# Minibinder design against a Ruminococcus phage baseplate plug protein

The target is a phage baseplate plug family protein from Ruminococcus, possibly a single domain of it.

Target sequence: MRSRIEVDKNKMPYQFQIMLGGSIYSMEWQYNSTSRRFTCTLCDAQGMPLVYGEPLIYGNPLFAALSHGEILPPMEIMPLDESGETQEITWENFGETVFLTLDDEGESV

Starting binder: DIEIEEIALQPARNSKGDYIALIQIRYKADGKSFGAAKIVPYLRDIDAEVDFSIVHNNKTYDFTLKVLESKEDYIDVELTEGDKVEYFRVKILN

The predicted pose of the binder on its target:
């Protein structure tokens, strides 16, 4: 079962920190009404940008370009409707049927 | 200076089937609301502890969360930051 990250779309830009493997990462969530996309900017604990404006795309893990070159605890952040009824992210469905989900897919054996 | 407003716990299982959880914190600073989270072991046992940190404006705030009471849909916790102690009812999310 995937965890749901609670992000209030009405308070964007919204800042969220997550501690993974003893490190703190900061994410800023935004909505661009012109492009109709949610985006995330990822920073380290010192505010050093790692990824600028990563778009949330339905069913795609965020930050996939970083995942295999880093020695980090495995983390998959992905926008999903686990019912499968919705297959895109809109302003209207985010936080209603499509949720930002987190899964620890790590191999610990 | 930050003010912890709400703590929630999202249970999950890792790929090995171990019970884990995402602890989620909402805090207020500079008149705005912010979030923080950490993946922890599943916090159900009385006296279980986890540490977490929040960085805000280049200052690190270190906390220890200790389980005082465990029920089906919530845990009661003691949150310690240095000499400051606060108590929260942590909702278990599904």
């Amino acid at each position: 079962m995937r965890s749901r990250i609670e992000v209030d779309k009405n308070k964007m830009p919204y800042q969220f920190q997550i501690m993974l493997g003893g490190s703190i990462y900061s994410m800023e969530w935004q909505y661009n009404s012109t492009s109709r996309r949610f985006t995330c900017t990822l920073c380290d604990a010192q505010g050093m940008p790692l990824v600028y404006g990563e778009p949330l795309i339905y069913g795609n893990p965020l930050f996939a370009a970083l995942s295999h070159g880093e020695i980090l605890p495995p983390m998959e952040i992905m926008p999903l409707d686990e019912s499968g009824e919705t297959q895109e992210i809109t302003w209207e469905n985010f936080g209603e049927t499509v949720f930002l989900t987190l899964d620890d897919e790590g191999e610990s054996v | 200076d930050i003010e912890i407003e709400e703590i929630a716990l999202q249970p999950a299982r890792n790929s090995k089937g171990d019970y884990i959880a995402l602890i989620q914190i909402r805090y207020k600073a500079d008149g705005k609301s912010f979030g923080a989270a950490k993946i922890v072991p599943y916090l159900r046992d009385i006296d279980a502890e986890v540490d977490f940190s929040i960085v805000h404006n280049n200052k690190t705030y270190d906390f220890t969360l200790k389980v005082l009471e465990s029920k089906e849909d919530y845990i009661d916790v003691e949150l310690t930051e240095g000499d400051k102690v606060e108590y929260f009812r942590v909702k278990i999310l599904n």

Nothing here is measured in the lab: structures and outcomes alike are computer predictions.

## Binder strands 1 to 3

Step 1 is Q10N/S15D/R26E/I39L. In the starting binder, Q10 rests on target S3, S15 grazes target E105 and G106, R26 sits near the like-charged target K11, and I39 packs against target L102. The variant's predicted affinity comes out far ahead, and it becomes the parent sequence.

Binder N10 now hydrogen-bonds to target E6 and the R4 backbone. E26 forms a salt bridge with target K11 and a hydrogen bond to Y14, while L39 reaches target M75 and D104 as well as L102. D15 lies close to the acidic target D103 and E105. Turning repulsion into attraction at K11 plausibly helps, but no single edit can take the credit.

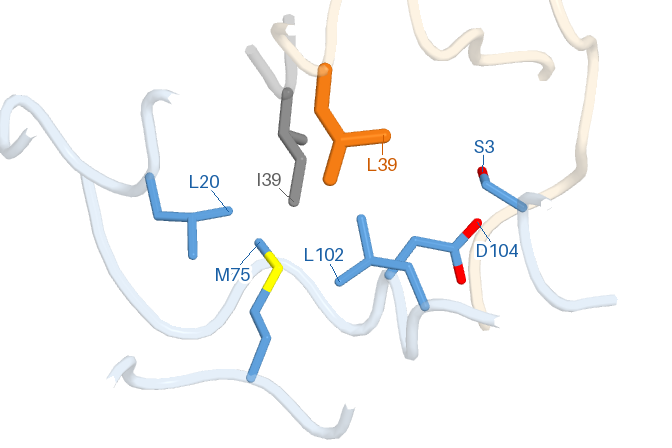
I39L near target M75, L102 and D104, with the old side chain gray, the new one orange and target residues blue. These views use one predicted model apiece and draw its polar contacts as dashes; the description keeps to bonds found in a majority of the models.

Step 2 is N14I/Q24N/A36Q/S53N. Binder Q24 hydrogen-bonds to the target E6 backbone and packs on F16, and A36 lies against target Q17. N14 only brushes target D104, as S53 does Q17 and M19. On this prediction, the edits would make binding much weaker, and they are dropped. The variant has no reliable docked position. A shorter residue 24 might fall short of E6, or a larger residue 36 might crowd Q17.

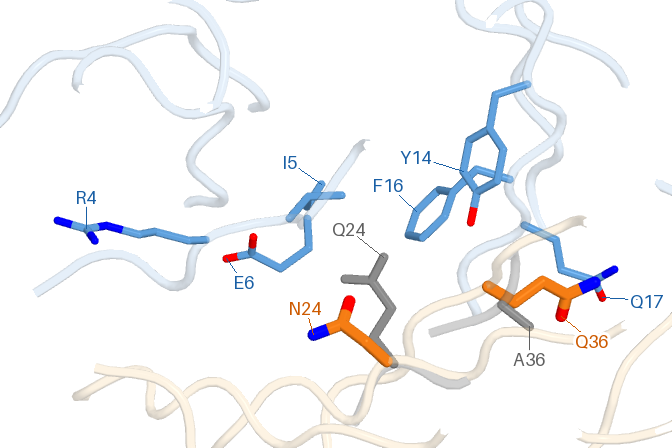
Q24N and A36Q laid onto the earlier pose, near target E6, F16 and Q17.

## Strand pairing at target Y14 to M19

Step 3 is I20Y/A37I. Binder I20 contacts target D104. A37 packs on target F16 and I18, and its backbone pairs with Q17 and M19. Once the edits are made, the binder is expected to grip far more loosely, so the parent sequence stays. No dependable complex emerges. A branched side chain at 37 could push the paired strands apart, though Y20 may also contribute.

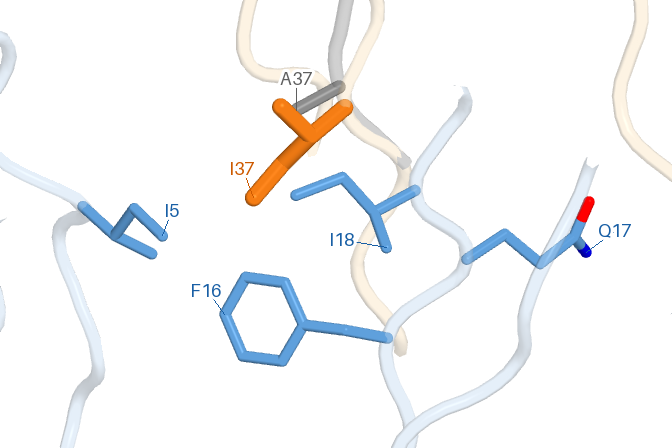
A37I beside target I5, F16, Q17 and I18.

Step 4 is A37Y alone, replacing the binder methyl group that lies against target F16 and I18. The variant shows much poorer predicted binding and is discarded. Its placement is uncertain, but here the loss belongs to one edit. A ring probably cannot fit where the backbones must approach closely enough to hydrogen-bond.

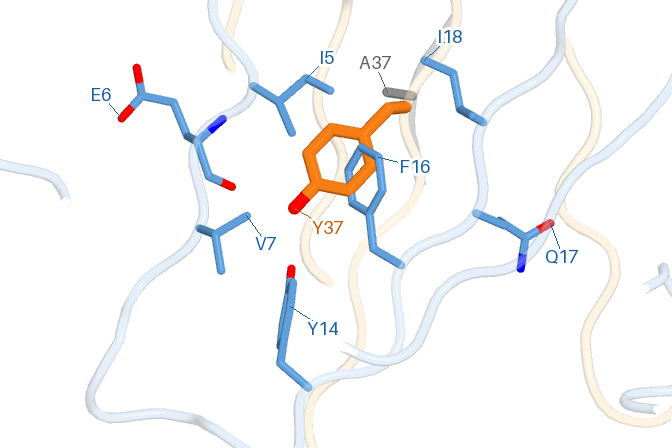
A37Y laid onto the earlier pose, among target I5, V7, F16 and I18.

Step 5 is L39P/V55I. Binder L39 packs on target M75, L102 and D104, and the V55 backbone hydrogen-bonds to target Q17. Set against the parent sequence, the variant's computed binding is far inferior, and it is set aside. I55 keeps its bond, whereas P39 touches target M19 in place of leucine's partners, and binder E26 stops packing on target Y14. Proline is the likelier cause, since it gives up hydrophobic reach and suits a strand poorly.

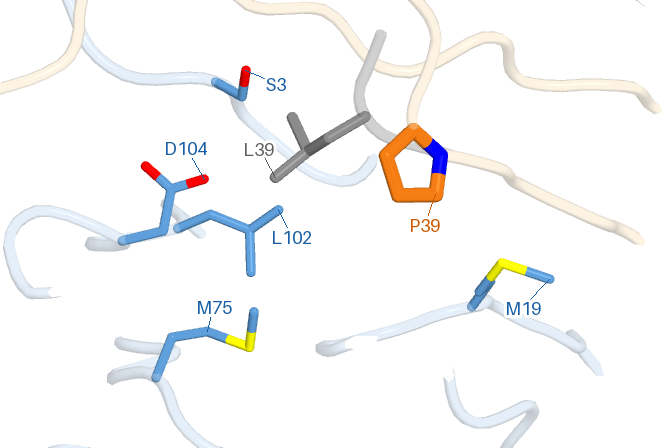
L39P with target M19, M75, L102 and D104.

Step 6 is K38S, at a binder lysine that lies against target M19. Relative to the parent sequence, it is predicted to bind about the same, and it is not kept. Serine hardly reaches M19, which suggests that this side-chain contact contributes little.

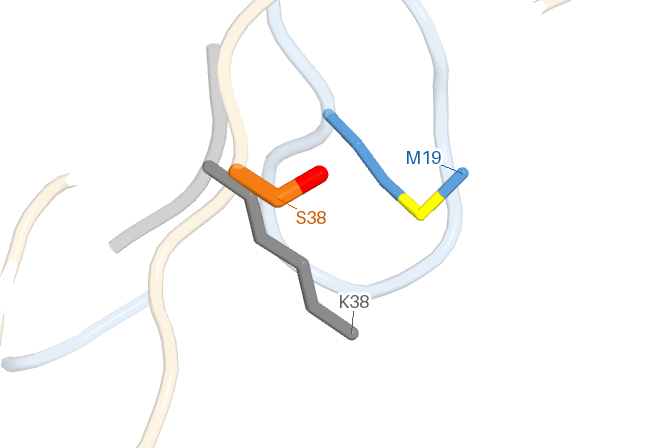
K38S beside target M19.

Step 7 is A12D/I20V/A37R/V55L. Binder A12 rests on target S3, I20 on D104, and A37 on F16 and I18, while the V55 backbone bonds to target Q17. The variant's modelled affinity comes out far behind, leaving the parent sequence in place. It cannot be positioned with confidence. Given step 4, the bulk of R37 could be enough to explain this, although the other edits are not cleared.

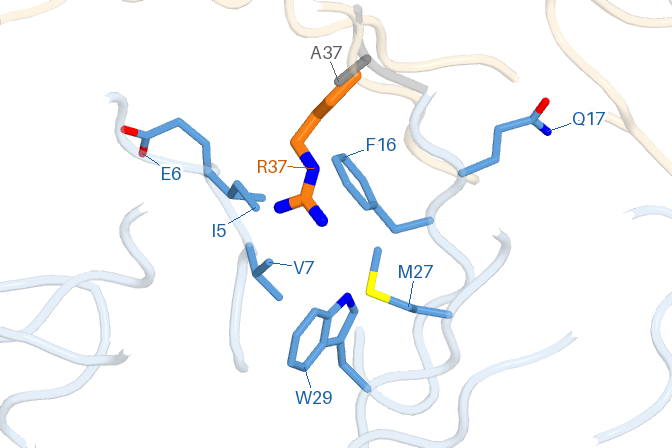
A37R laid onto the earlier pose, near target I5, V7, F16 and W29.

Step 8 is F34P. Binder F34 packs on target Q15, just before the paired stretch. On this prediction, the edit would make binding much weaker, and it is rejected. No trustworthy pose results. Proline lacks an amide hydrogen and restricts the backbone, so it may distort the strand where pairing begins.

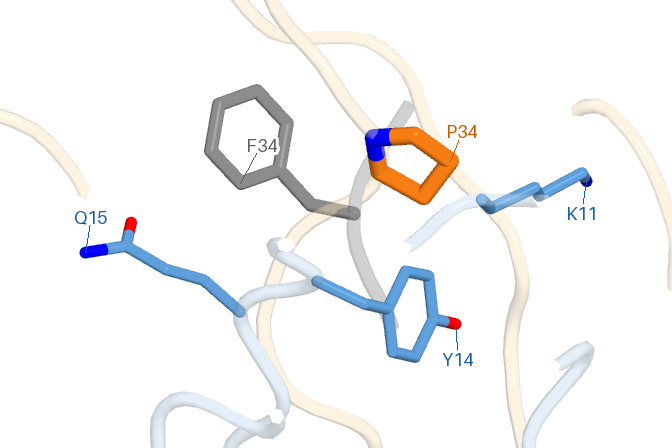
F34P laid onto the earlier pose, near target K11, Y14 and Q15.

Step 9 is G35W. The backbone of binder G35 hydrogen-bonds to target Y14 and pairs with Q15 and Q17. With this edit, the binder is predicted to hold the target far more loosely, so glycine stays. The docking is again unresolved. As at 37, a large side chain probably has no room between the partners.

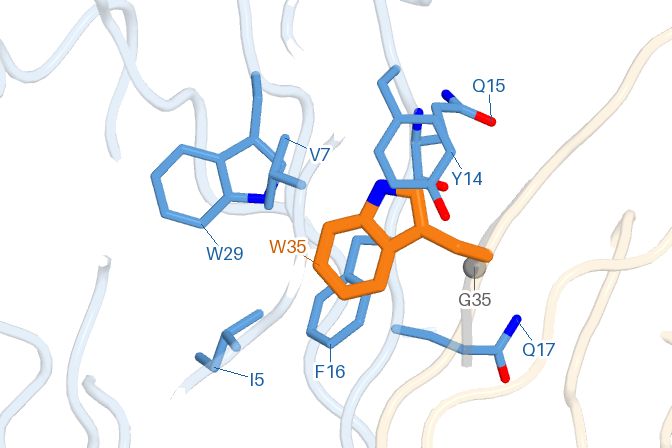
G35W laid onto the earlier pose, among target V7, Y14, F16 and W29.

## Contacts with the target's termini

Step 10 is N14M/D15L/I20G/V55I. Binder N14 skims target D104, D15 sits by the acidic D103 and E105, I20 packs on D104, and V55 bonds to target Q17. The variant shows essentially unchanged predicted binding and is not adopted.

M14 still only skims target D104, L15 packs on E105 and E107, and G20 has no lasting contact. I55 keeps its bond and adds packing on target I24. These positions seem tolerant, though gains and losses could cancel. The tolerance of V55I here also points toward L39P as the problem in step 5.

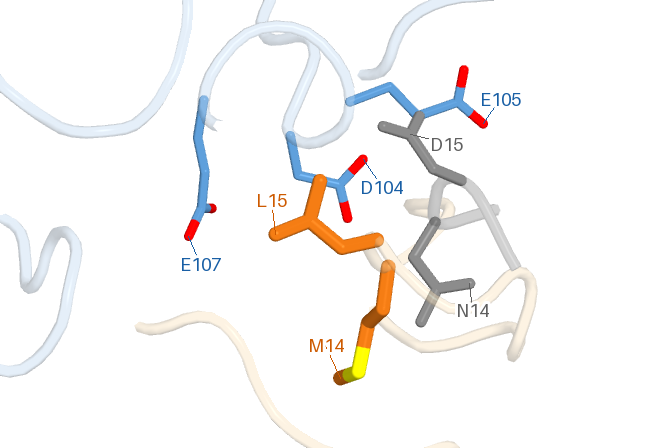
D15L and N14M near target D104, E105 and E107, with the old binder laid onto the new pose.

Step 11 is A12G, removing the binder methyl group that rests on target S3. Compared with the parent sequence, its predicted binding is superior, and the edit is carried forward. G12 only lightly touches target M1, R2 and S3, but its neighbours gain contacts. Binder N14 hydrogen-bonds to target D104, and D15 makes a salt bridge with R2 and a backbone hydrogen bond to D103. Glycine's small size or flexibility may let this segment settle against both ends of the target chain.

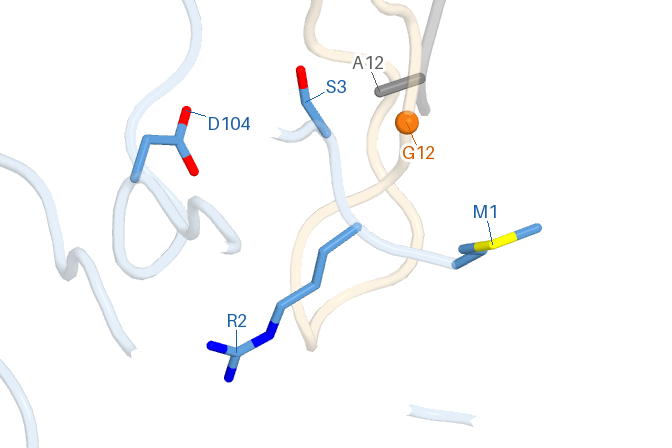
A12G with target M1, R2, S3 and D104.

## Around target Q15 and S3

Step 12 is F34R/D76L. Binder F34 packs on target Q15 and now also has a backbone hydrogen bond to Y14, while D76 has no regular target contact. The variant is predicted to bind better, and it becomes the parent sequence. R34 keeps the packing on Q15 and adds a hydrogen bond to it, and L76 remains out of contact. Arginine plausibly suits this polar partner while preserving the strand, unlike proline, but an indirect effect of D76L cannot be excluded.

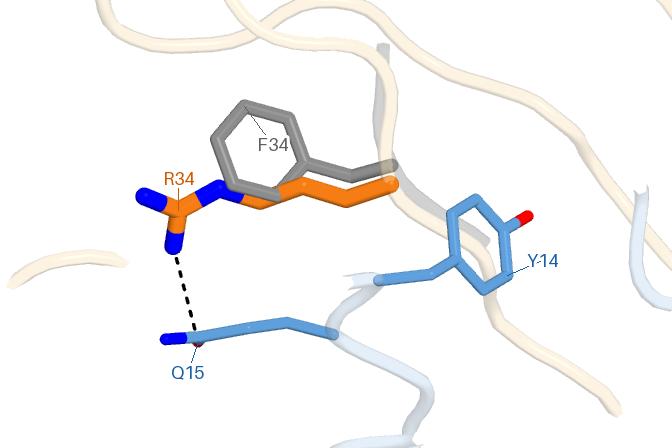
F34R beside target Y14 and Q15.

Step 13 is A21E, at a binder residue that just grazes target S3. Its predicted affinity comes out about even, and alanine is retained. E21 reaches S3 no better. Binder N10 loses its packing on target R4 and its bond to E6, and A36 leaves target Q17, apparently at little cost.

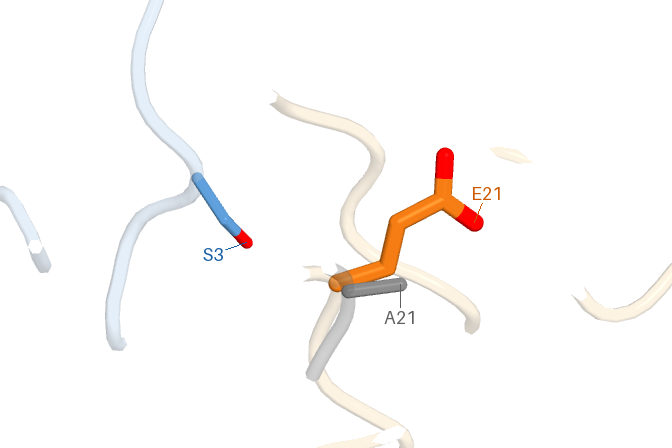
A21E near target S3.

## The binder's loops and outer strands

Step 14 is D15S/R44K/S53P/I54L. Binder D15 has its salt bridge to target R2 but also presses against the like-charged D103. S53 and I54 brush target Q17, and R44 makes no steady contact. On this prediction, the edits would make binding stronger, and all are carried forward.

S15, the starting residue restored, gives up the salt bridge but hydrogen-bonds to target D103 through both backbone and side chain. P53 packs on target M19 and I24, while K44 and L54 add no new contact. Relief of charge repulsion and added hydrophobic packing are both plausible causes, and this step cannot separate them.

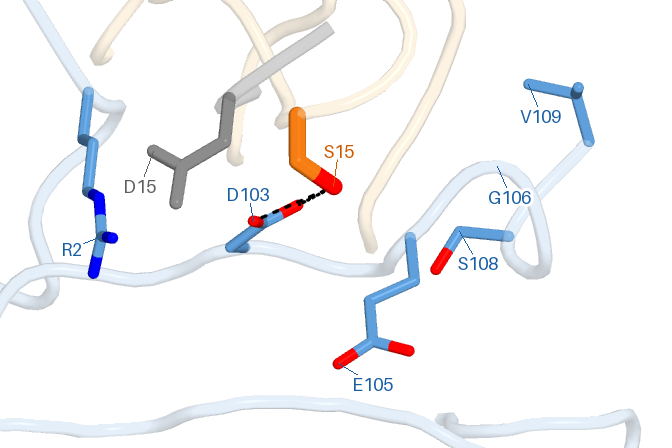
D15S near target R2, D103 and E105.

Step 15 is K16E/P53E. Binder K16 lies against target E105, and P53 against target M19 and I24. Once the edits are made, the binder is expected to grip more loosely, so neither is kept. E16 retains only a glancing contact with target E105 and G106, while E53 still packs on M19 and I24. An acid may be unwelcome beside the target's acidic tail, on its hydrophobic patch, or in both places.

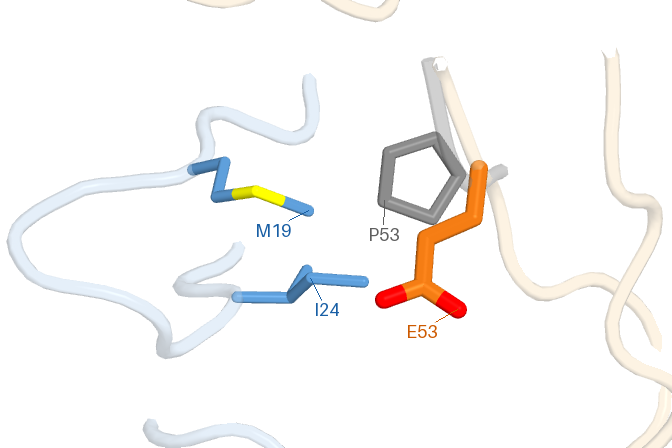
P53E against target M19 and I24.

Step 16 is T60I, at a binder position with no sustained target contact. The variant shows much the same computed binding, and the parent sequence stands. I60 also stays clear of the target, which probably explains the result. Binder I20 picks up packing on target V109 without evident benefit.

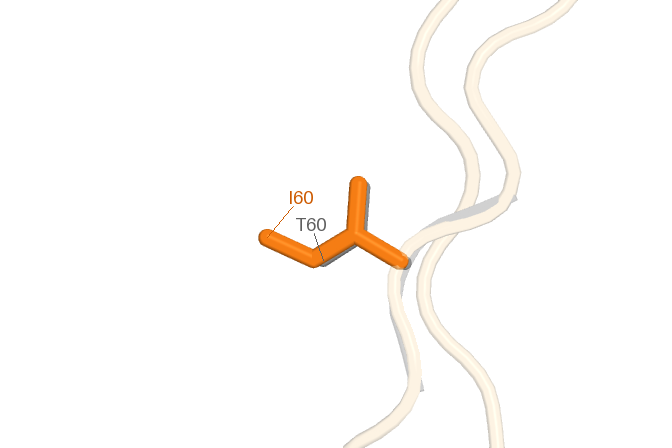
T60I, with no target residue close enough to be drawn.

Step 17 is D18Q/L22A. Binder D18 grazes target G106, and L22 packs on target I5 and L102. Set against the parent sequence, the variant's predicted binding is indistinguishable, and it is not taken up. Q18 stays marginal, and A22 makes only faint contacts. Binder N10 loses its bond to the target R4 backbone and E26 loses target Y14, while V55 gains packing on target I24. The contacts do not explain why these losses cost so little.

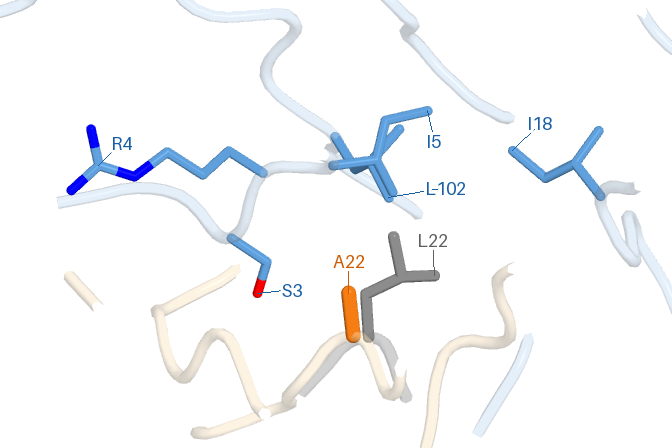
L22A near target S3, R4, I5 and L102.

## What the target wants from a binder

The best design comes from step 14 and is predicted to bind far better than the start, with a confidently modelled interface. It carries Q10N/A12G/R26E/F34R/I39L/R44K/S53P/I54L/D76L.

Final binder: DIEIEEIALNPGRNSKGDYIALIQIEYKADGKSRGAAKLVPYLKDIDAEVDFPLVHNNKTYDFTLKVLESKEDYILVELTEGDKVEYFRVKILN

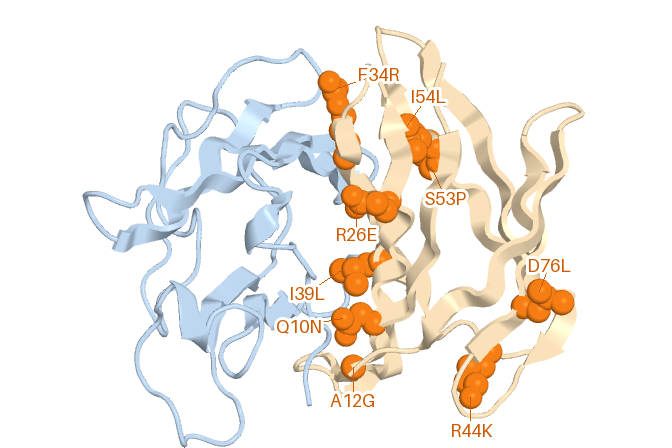
The final complex, with the target pale blue, the binder pale orange and side chains that differ from the start as orange spheres.

The predictions favor a binder strand paired with target Q15 to M19, with very small residues at binder G35 and A37. Tryptophan at 35, tyrosine at 37 and proline at 34 each bring a large predicted loss on their own. Proline at 39 is also suspect, although it is accepted at 53.

Around this core, the favored design places binder E26 opposite target K11, R34 on Q15, L39 on L102 and P53 on M19 and I24. Its N10 and Q24 hydrogen-bond to the target's N-terminal segment. Support for these choices comes from combined edits, so their individual value is uncertain.

Near the target's termini, the predictions favor glycine at binder 12, the only gain traced to a single edit. They also lean toward neutral hydrogen-bonding residues at 14 and 15 facing target D104 and D103, and away from acids at 16 and 53 together. Binder positions 21, 38 and 60, and 18 and 22 as a pair, accept the substitutions tried with little predicted effect.